The starting design is a 79-residue minibinder modelled against an archaeal protein containing a capsular polysaccharide assembling protein CapF C-terminal domain. Its first helix lies across the target's strands, its second meets the C-terminal tail, and a loop and third helix reach one edge of the site. All structures and binding effects described here are computed, with none measured.

Target: MAKQSMKKVMDSLKGIKPAFRDRRGAIFDILDETIRHVGIIDSRPGSSRGNHYHKKATQWTYVISGKIRIYLRDAKDGKAKVKVVQLNEGEIIKLPPYTIHTIETVKKSKMLILTDVPRINNGYEYDTFRVKIA

Starting binder: MTEEDRETQRRYLILAAKNFASEYYEAKDRGKPEKAAAAKRRFREARAELAPEDRGPGVEGMSPEDAEILRRGYEELPR

Folding the sequences together gives this model.
């Protein structure tokens, strides 16, 4: 169900705790999935990007440092209200296919973007769809 | 719809308008007329959903660069 899918997206937000810690520091296990592409986004405060969705890719967004807001809509429900979540340092969210997302950067931020679809021959571009607003 | 929901929707629409204006100018610069036309349509759609008083200002905290893109979009893209 469309509303159940958005609930799962919202509930996927979590903080990553250390898997192991000792005198040398800590190990953080952020994702145990088959990943085909990893990117880093460095964003200035007040910038934004997105307002699109993917038909094939699941995307995970992990905040290495800073603070962002993600605006979320279900691409399959034209009347769905937009939802917003805030991610702080060390937090991750899962954005499955058909999840419209826009990222607003609150503080200077560095984030990992991980997807399960490769970028071969503009694959990302061909799997990126813009949304009719109304 | 609560006041919080209305504010979230307002911010979302303004950010969407900015993102589509940005896509338009990037597509023009790269010689991609079909992408530019699509971005212009999406900008107009976002603009149409905004109350008239919200069709110009950015949102609190918006970067100067994004605010300028949005300003330029409102000037040029409704045509």
């Amino acid at each position: 169900m469309a509303k159940q899918s958005m609930k799962k997206v919202m509930d996927s937000l979590k903080g990553i705790k250390p898997a192991f810690r000792d005198r040398r520091g800590a190990i953080f296990d952020i994702l145990d999935e088959t990943i085909r592409h990893v990117g880093i986004i460095d964003s200035r405060p007040g910038s934004s990007r997105g307002n699109h969705y993917h038909k094939k890719a699941t995307q995970w967004t992990y905040v290495i440092s800073g603070k962002i807001r993600i605006y979320l809509r279900d691409a399959k429900d034209g009347k769905a209200k937009v939802k917003v979540v805030q991610l702080n340092e060390g937090e991750i969210i899962k954005l499955p296919p058909y999840t419209i997302h826009t990222i607003e950067t609150v503080k200077k931020s560095k984030m990992l973007i991980l997807t399960d679809v490769p970028r071969i021959n503009n694959g990302y571009e061909y799997d990126t769809f813009r949304v009719k607003i109304a | 719809m609560t006041e919080e929901d209305r504010e979230t929707q307002r911010r979302y629409l303004i950010l969407a308008a900015k993102n589509f204006a940005s896509e338009y100018y990037e597509a023009k610069d790269r010689g991609k007329p079909e992408k530019a036309a699509a971005a212009k349509r999406r900008f107009r759609e976002a603009r149409a959903e905004l109350a008239p008083e919200d069709r110009g200002p950015g949102v609190e905290g918006m970067s100067p660069e994004d605010a300028e893109i949005l300003r330029r979009g409102y000037e040029e893209l409704p045509r």

## Variant 1

Problem: Binder T8 touches target Y71 and V84, N19 hydrogen-bonds to target S48, E23 pairs with target R130, and R42 meets target V131 and K132. What does T8I/N19W/E23D/R42M do?

Solution: It is predicted to impair binding. D23 keeps the salt bridge and I8 adds target V82, but W19 loses the hydrogen bond and M42 only grazes the tail. Those losses may outweigh the gain.

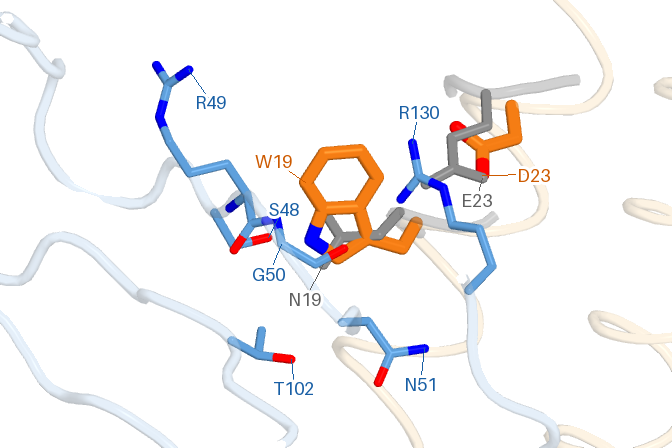
Binder edits N19W/E23D near target S48, N51 and R130, with old side chains gray, new ones orange and target residues blue. Each close-up shows one of several predicted models, with close polar atoms joined by dashes; only those that persist from model to model count as bonds in the text.

## Variant 2

Problem: Binder K18 and N19 both hydrogen-bond to target S48. How does K18L/N19D fare?

Solution: Binding is predicted to be strongly impaired. Both bonds vanish, as does the one between binder S63 and target G46. Leucine cannot hydrogen-bond through its side chain, so this edge probably loses an anchor.

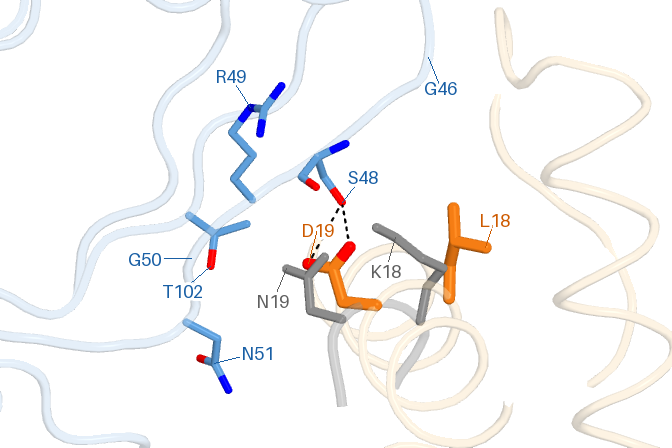
Binder K18L/N19D near target G46, S48 and R49.

## Variant 3

Problem: Binder L15 rests against target Y71 and E104, K35 pairs with target E125, E49 meets target I133 and A134, and M62 grazes target G46. What follows from L15G/K35V/E49T/M62E?

Solution: The set is predicted to be highly deleterious, and no reliable complex emerges. Glycine removes packing and tends to destabilize helices, making L15G one suspect among the four.

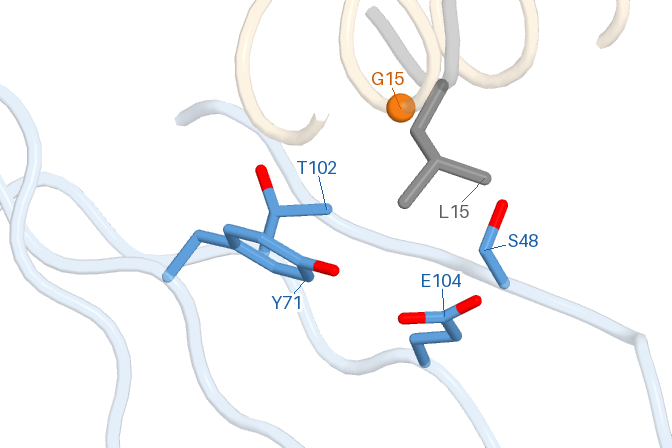
Binder L15G, laid onto the earlier design's pose, near target Y71 and E104.

## Variant 4

Problem: Binder T8 sits against target Y71 and V84, while M62 brushes target G46. What about T8M/M62K?

Solution: These edits are predicted to impair binding severely, leaving the binder's placement uncertain. Methionine may be too long for position 8, though M62K could equally be responsible.

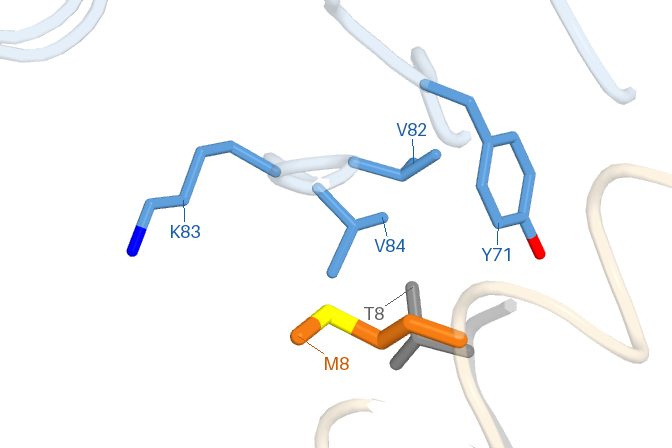
Binder T8M near target Y71, V82 and V84.

## Variant 5

Problem: Binder L15 contacts target Y71 and E104. What happens with L15Y alone?

Solution: It is predicted to be strongly deleterious. Y15 hydrogen-bonds to target E104 but leaves Y71, and binder Y12 and F20 lose contacts with target N51. The larger ring probably unsettles its neighbors.

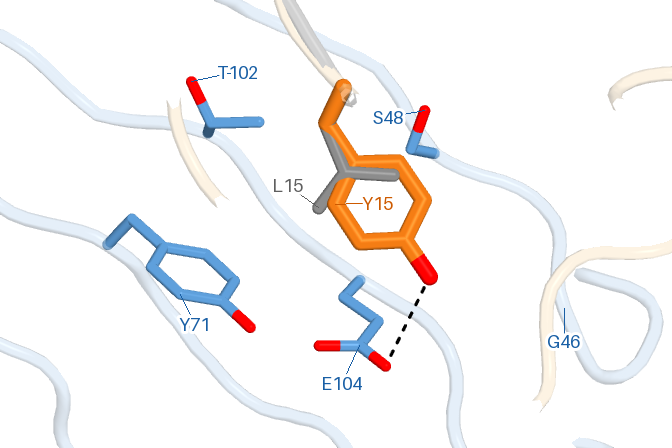
Binder L15Y near target S48, Y71 and E104.

## Variant 6

Problem: Binder E23 and K35 form salt bridges with target R130 and E125, respectively. Does E23D/K35R matter?

Solution: The pair is predicted to be neutral. Both bridges survive, suggesting that charge matters more here than exact shape.

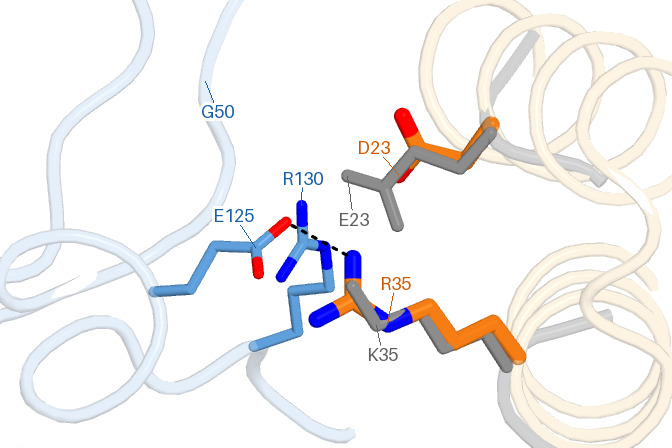
Binder E23D/K35R near target R130 and E125.

## Variant 7

Problem: Binder Y12 hydrogen-bonds to target N51 and R73 and lies against Y71 and V82. What does Y12W bring?

Solution: It is predicted to improve binding and becomes the current lead. W12 keeps target Y71 and V82, reaches V131 and I133, and hydrogen-bonds to T102. Its broader ring plausibly bridges the hydrophobic surfaces of strands and tail.

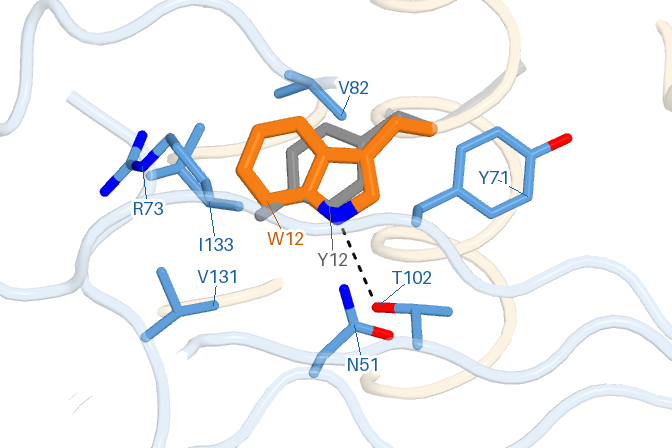
Binder Y12W among target Y71, V82, T102, V131 and I133.

## Variant 8

Problem: In the current lead, binder N19 hydrogen-bonds to target S48 and N51, R42 touches target R130, E45 touches target I133, and P57 has no lasting contact. How does N19Q/R42E/E45A/P57L compare?

Solution: Together they are predicted to be beneficial, and all four carry forward. E42 meets target K132 and hydrogen-bonds to the I133 backbone, while A45 nestles against I133 and A134. Q19 makes only light contact and L57 no lasting one. An acid may suit this basic tail, but no edit is isolated.

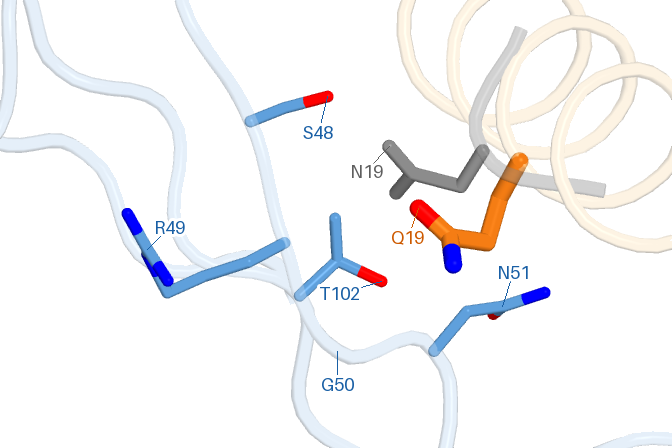
Binder N19Q near target S48, R49, G50 and N51.

## Variant 9

Problem: Binder L15 still touches target Y71 and E104. How does L15Y behave in the current lead?

Solution: The edit is predicted to impair binding. Y15 retains target Y71 and hydrogen-bonds to E104, but binder W12 loses its bond to target N51. Again, extra bulk seems to disturb nearby contacts.

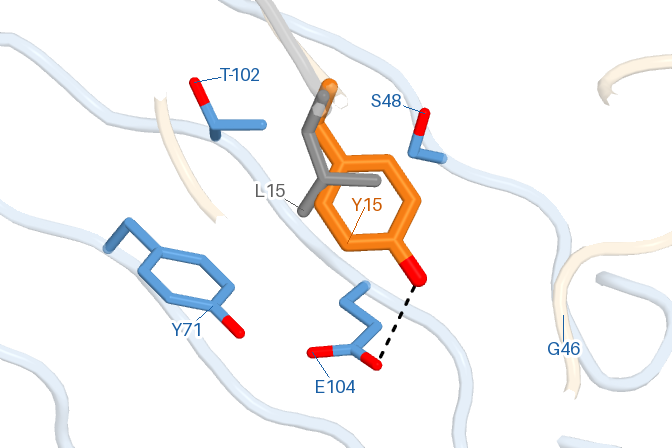
Binder L15Y beside target S48, Y71 and E104.

## Variant 10

Problem: Binder D5 forms a salt bridge with target K81. What does D5E change?

Solution: Binding is predicted to stay about the same. E5 keeps the bridge and adds some packing, so either acid apparently reaches the flexible lysine.

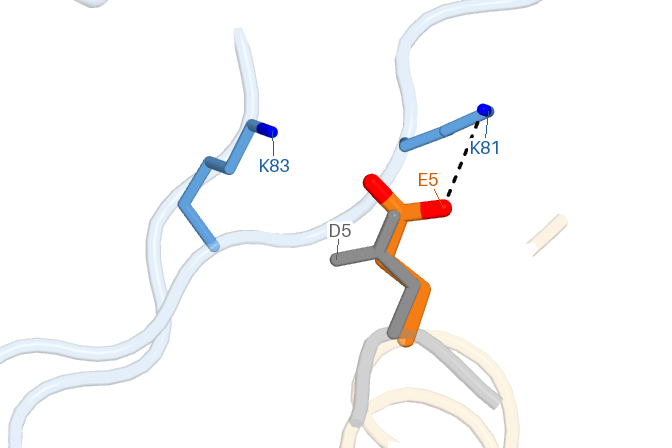
Binder D5E near target K81 and K83.

## Variant 11

Problem: Binder K18 hydrogen-bonds to target S48, R41 has no lasting contact, and A46 and E65 graze target I133 and R44, respectively. What comes of K18R/R41N/A46Q/E65L?

Solution: The combination is predicted to be highly deleterious. R18 preserves the bonds and Q46 leans on target I133, but binder F20 and E42 lose their hold on that residue. Glutamine may crowd the tail, though the other edits could contribute.

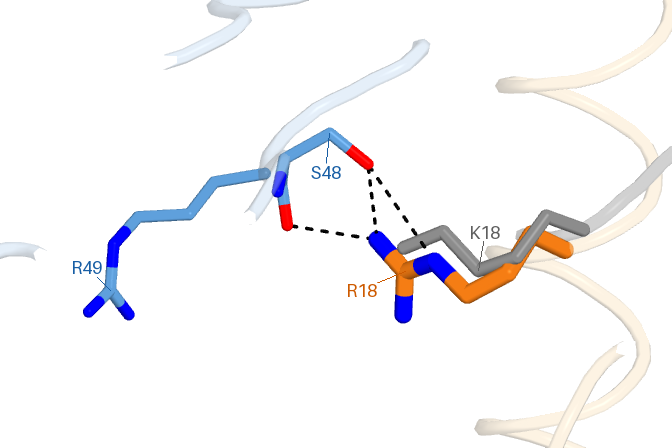
Binder K18R near target S48 and R49.

## Variant 12

Problem: Binder Q9 grazes target V82, A16 and A46 brush target I133, and E42 engages target K132 and the I133 backbone. What is the effect of Q9A/A16S/E42N/A46Q?

Solution: This variant is predicted to impair binding. N42 keeps the backbone bond but loses target K132. As Q46 meets target I133, binder W12 leaves it, again hinting at crowding without proving it.

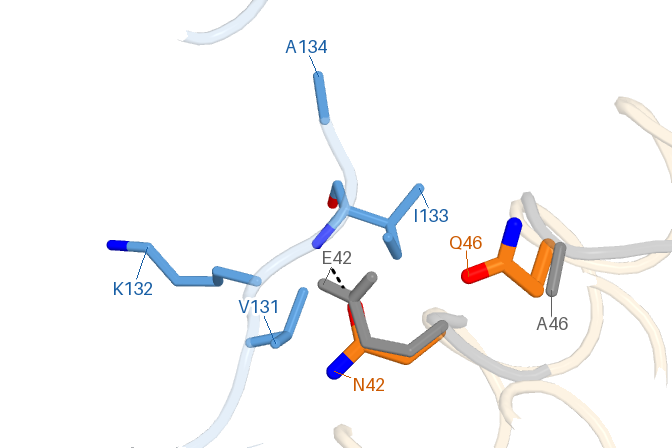
Binder E42N/A46Q near target K132, I133 and A134.

## Variant 13

Problem: Binder L15 lies against aromatic Y71 and acidic E104 of the target. Does L15K suit it?

Solution: L15K is predicted to impair binding greatly, with no dependable bound arrangement. Despite the nearby acid, this spot probably needs a compact hydrophobic side chain.

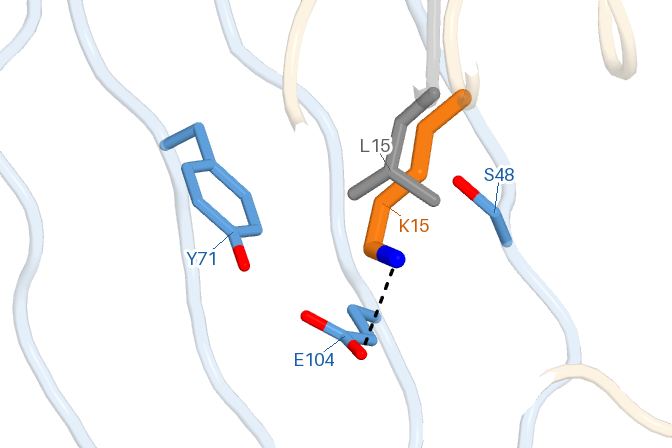
Binder L15K near target S48, Y71 and E104.

## Variant 14

Problem: Binder R11, close to the like-charged target R69, hydrogen-bonds to target Y71 and pairs with E104. Binder E23 pairs with target R130. What does R11Y/E23Q do?

Solution: It is predicted to be severely deleterious, and the model cannot place the binder reliably. Removing the charges behind two salt bridges likely costs more than any relief from repulsion.

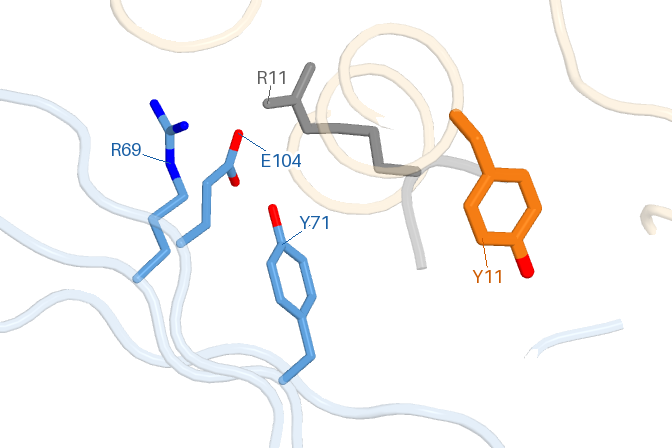
Binder R11Y near target R69, Y71 and E104.

## Variant 15

Problem: Binder S63 makes a backbone-to-backbone hydrogen bond with target G46. How is S63V received?

Solution: Its effect is predicted to be neutral. The bond persists, as it needs no side chain. New contacts with target R44 and S47 may be offset by binder D66 losing its bond to target S48.

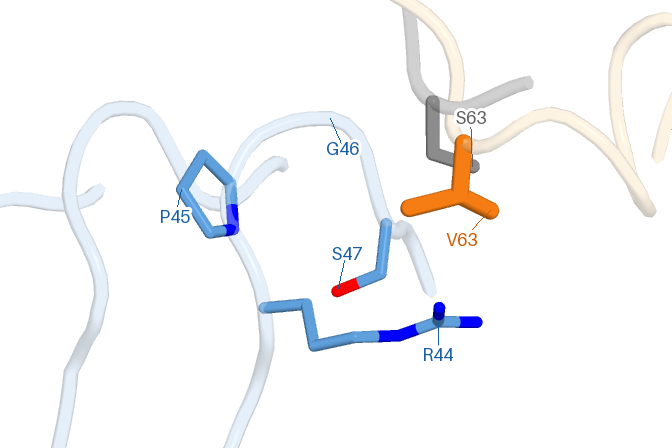
Binder S63V near target R44, G46 and S47.

## Variant 16

Problem: Binder E23 pairs with target R130, and M62 skims target G46. Where does E23V/M62A lead?

Solution: Binding is predicted to be heavily impaired. Neither new residue keeps steady contact, and binder K18 and S63 lose their hydrogen bonds. The missing salt bridge is a likely cause, although every variant replacing M62 has also fared badly in the predictions.

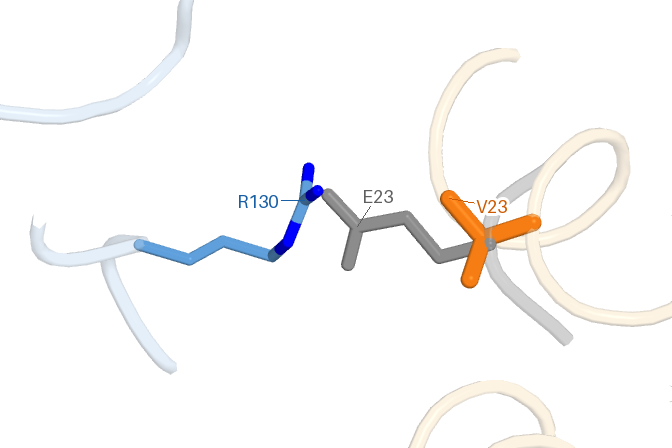
Binder E23V near target R130.

## Variant 17

Problem: Binder W12 spans target Y71, R73, V82 and I133, while A45 meets target I133 and A134. What results from the reversions W12Y/A45E?

Solution: They are predicted to be neutral. Y12 gives up target I133 but hydrogen-bonds to both N51 and R73, and binder A46 regains target I133. These may compensate, so tryptophan's earlier advantage could depend on its surroundings.

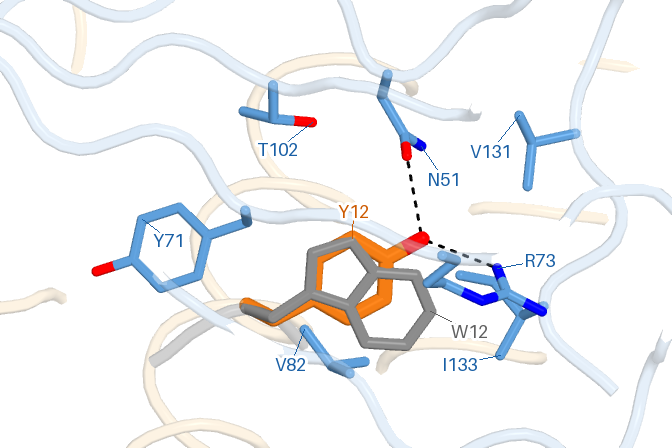
Binder W12Y among target N51, Y71, R73, V82 and I133.

## Variant 18

Problem: Binder T8 touches target Y71, V82 and V84, and E23 pairs with target R130. How does T8V/E23D perform?

Solution: The pair is predicted to improve binding and is kept. Both positions retain their partners, and binder L15 gains target T102. Valine replaces threonine's hydroxyl with a methyl, plausibly suiting this hydrophobic patch, though neither edit is tested alone.

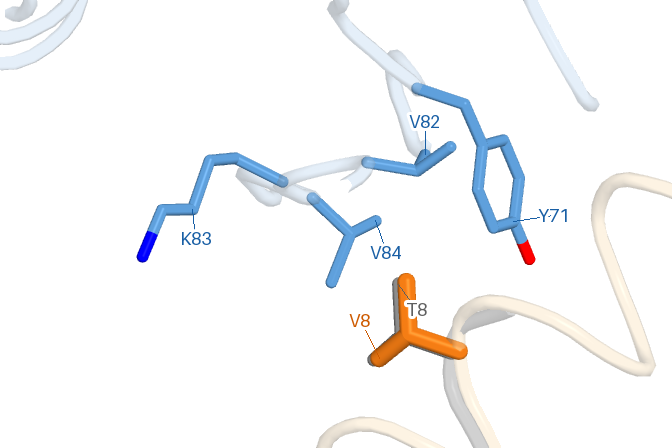
Binder T8V near target Y71, V82 and V84.

## What the target wants

The best design is variant 18, carrying T8V/Y12W/N19Q/E23D/R42E/E45A/P57L. It is predicted to bind far better than the start, with a confidently modelled interface.

Final binder: MTEEDREVQRRWLILAAKQFASDYYEAKDRGKPEKAAAAKREFRAARAELAPEDRGLGVEGMSPEDAEILRRGYEELPR

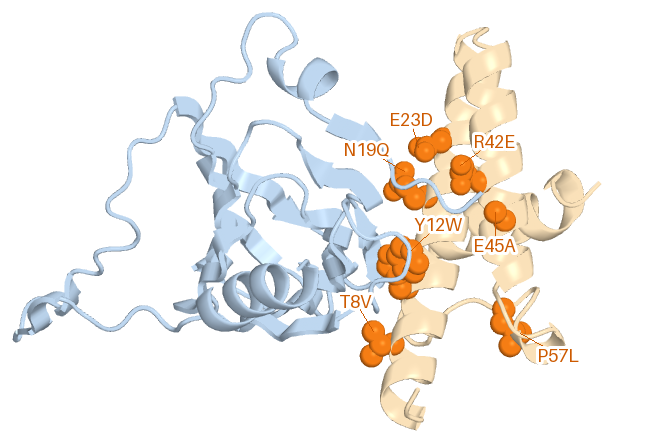
The final complex, with the target pale blue, the binder pale orange and side chains that differ from the start as orange spheres.

The predictions favor a hydrophobic face on the binder's first helix: a small branched residue at 8 for target Y71, V82 and V84, tryptophan or tyrosine at 12, leucine at 15, and F20 against target R130 and I133.

Around that face, they favor acids at binder positions 5 and 23 for target K81 and R130, arginine at 11 for target E104, and a hydrogen-bond donor at 18 for target S48. Binder E42 and A45 suit the tail in the final model, while position 63 grips target G46 through its backbone.

The clearest things to avoid are tyrosine and lysine at binder position 15. Removing the charge at 11, 18 or 23, replacing M62, or placing glutamine at 46 also accompanies poorer predicted binding, though always alongside other edits.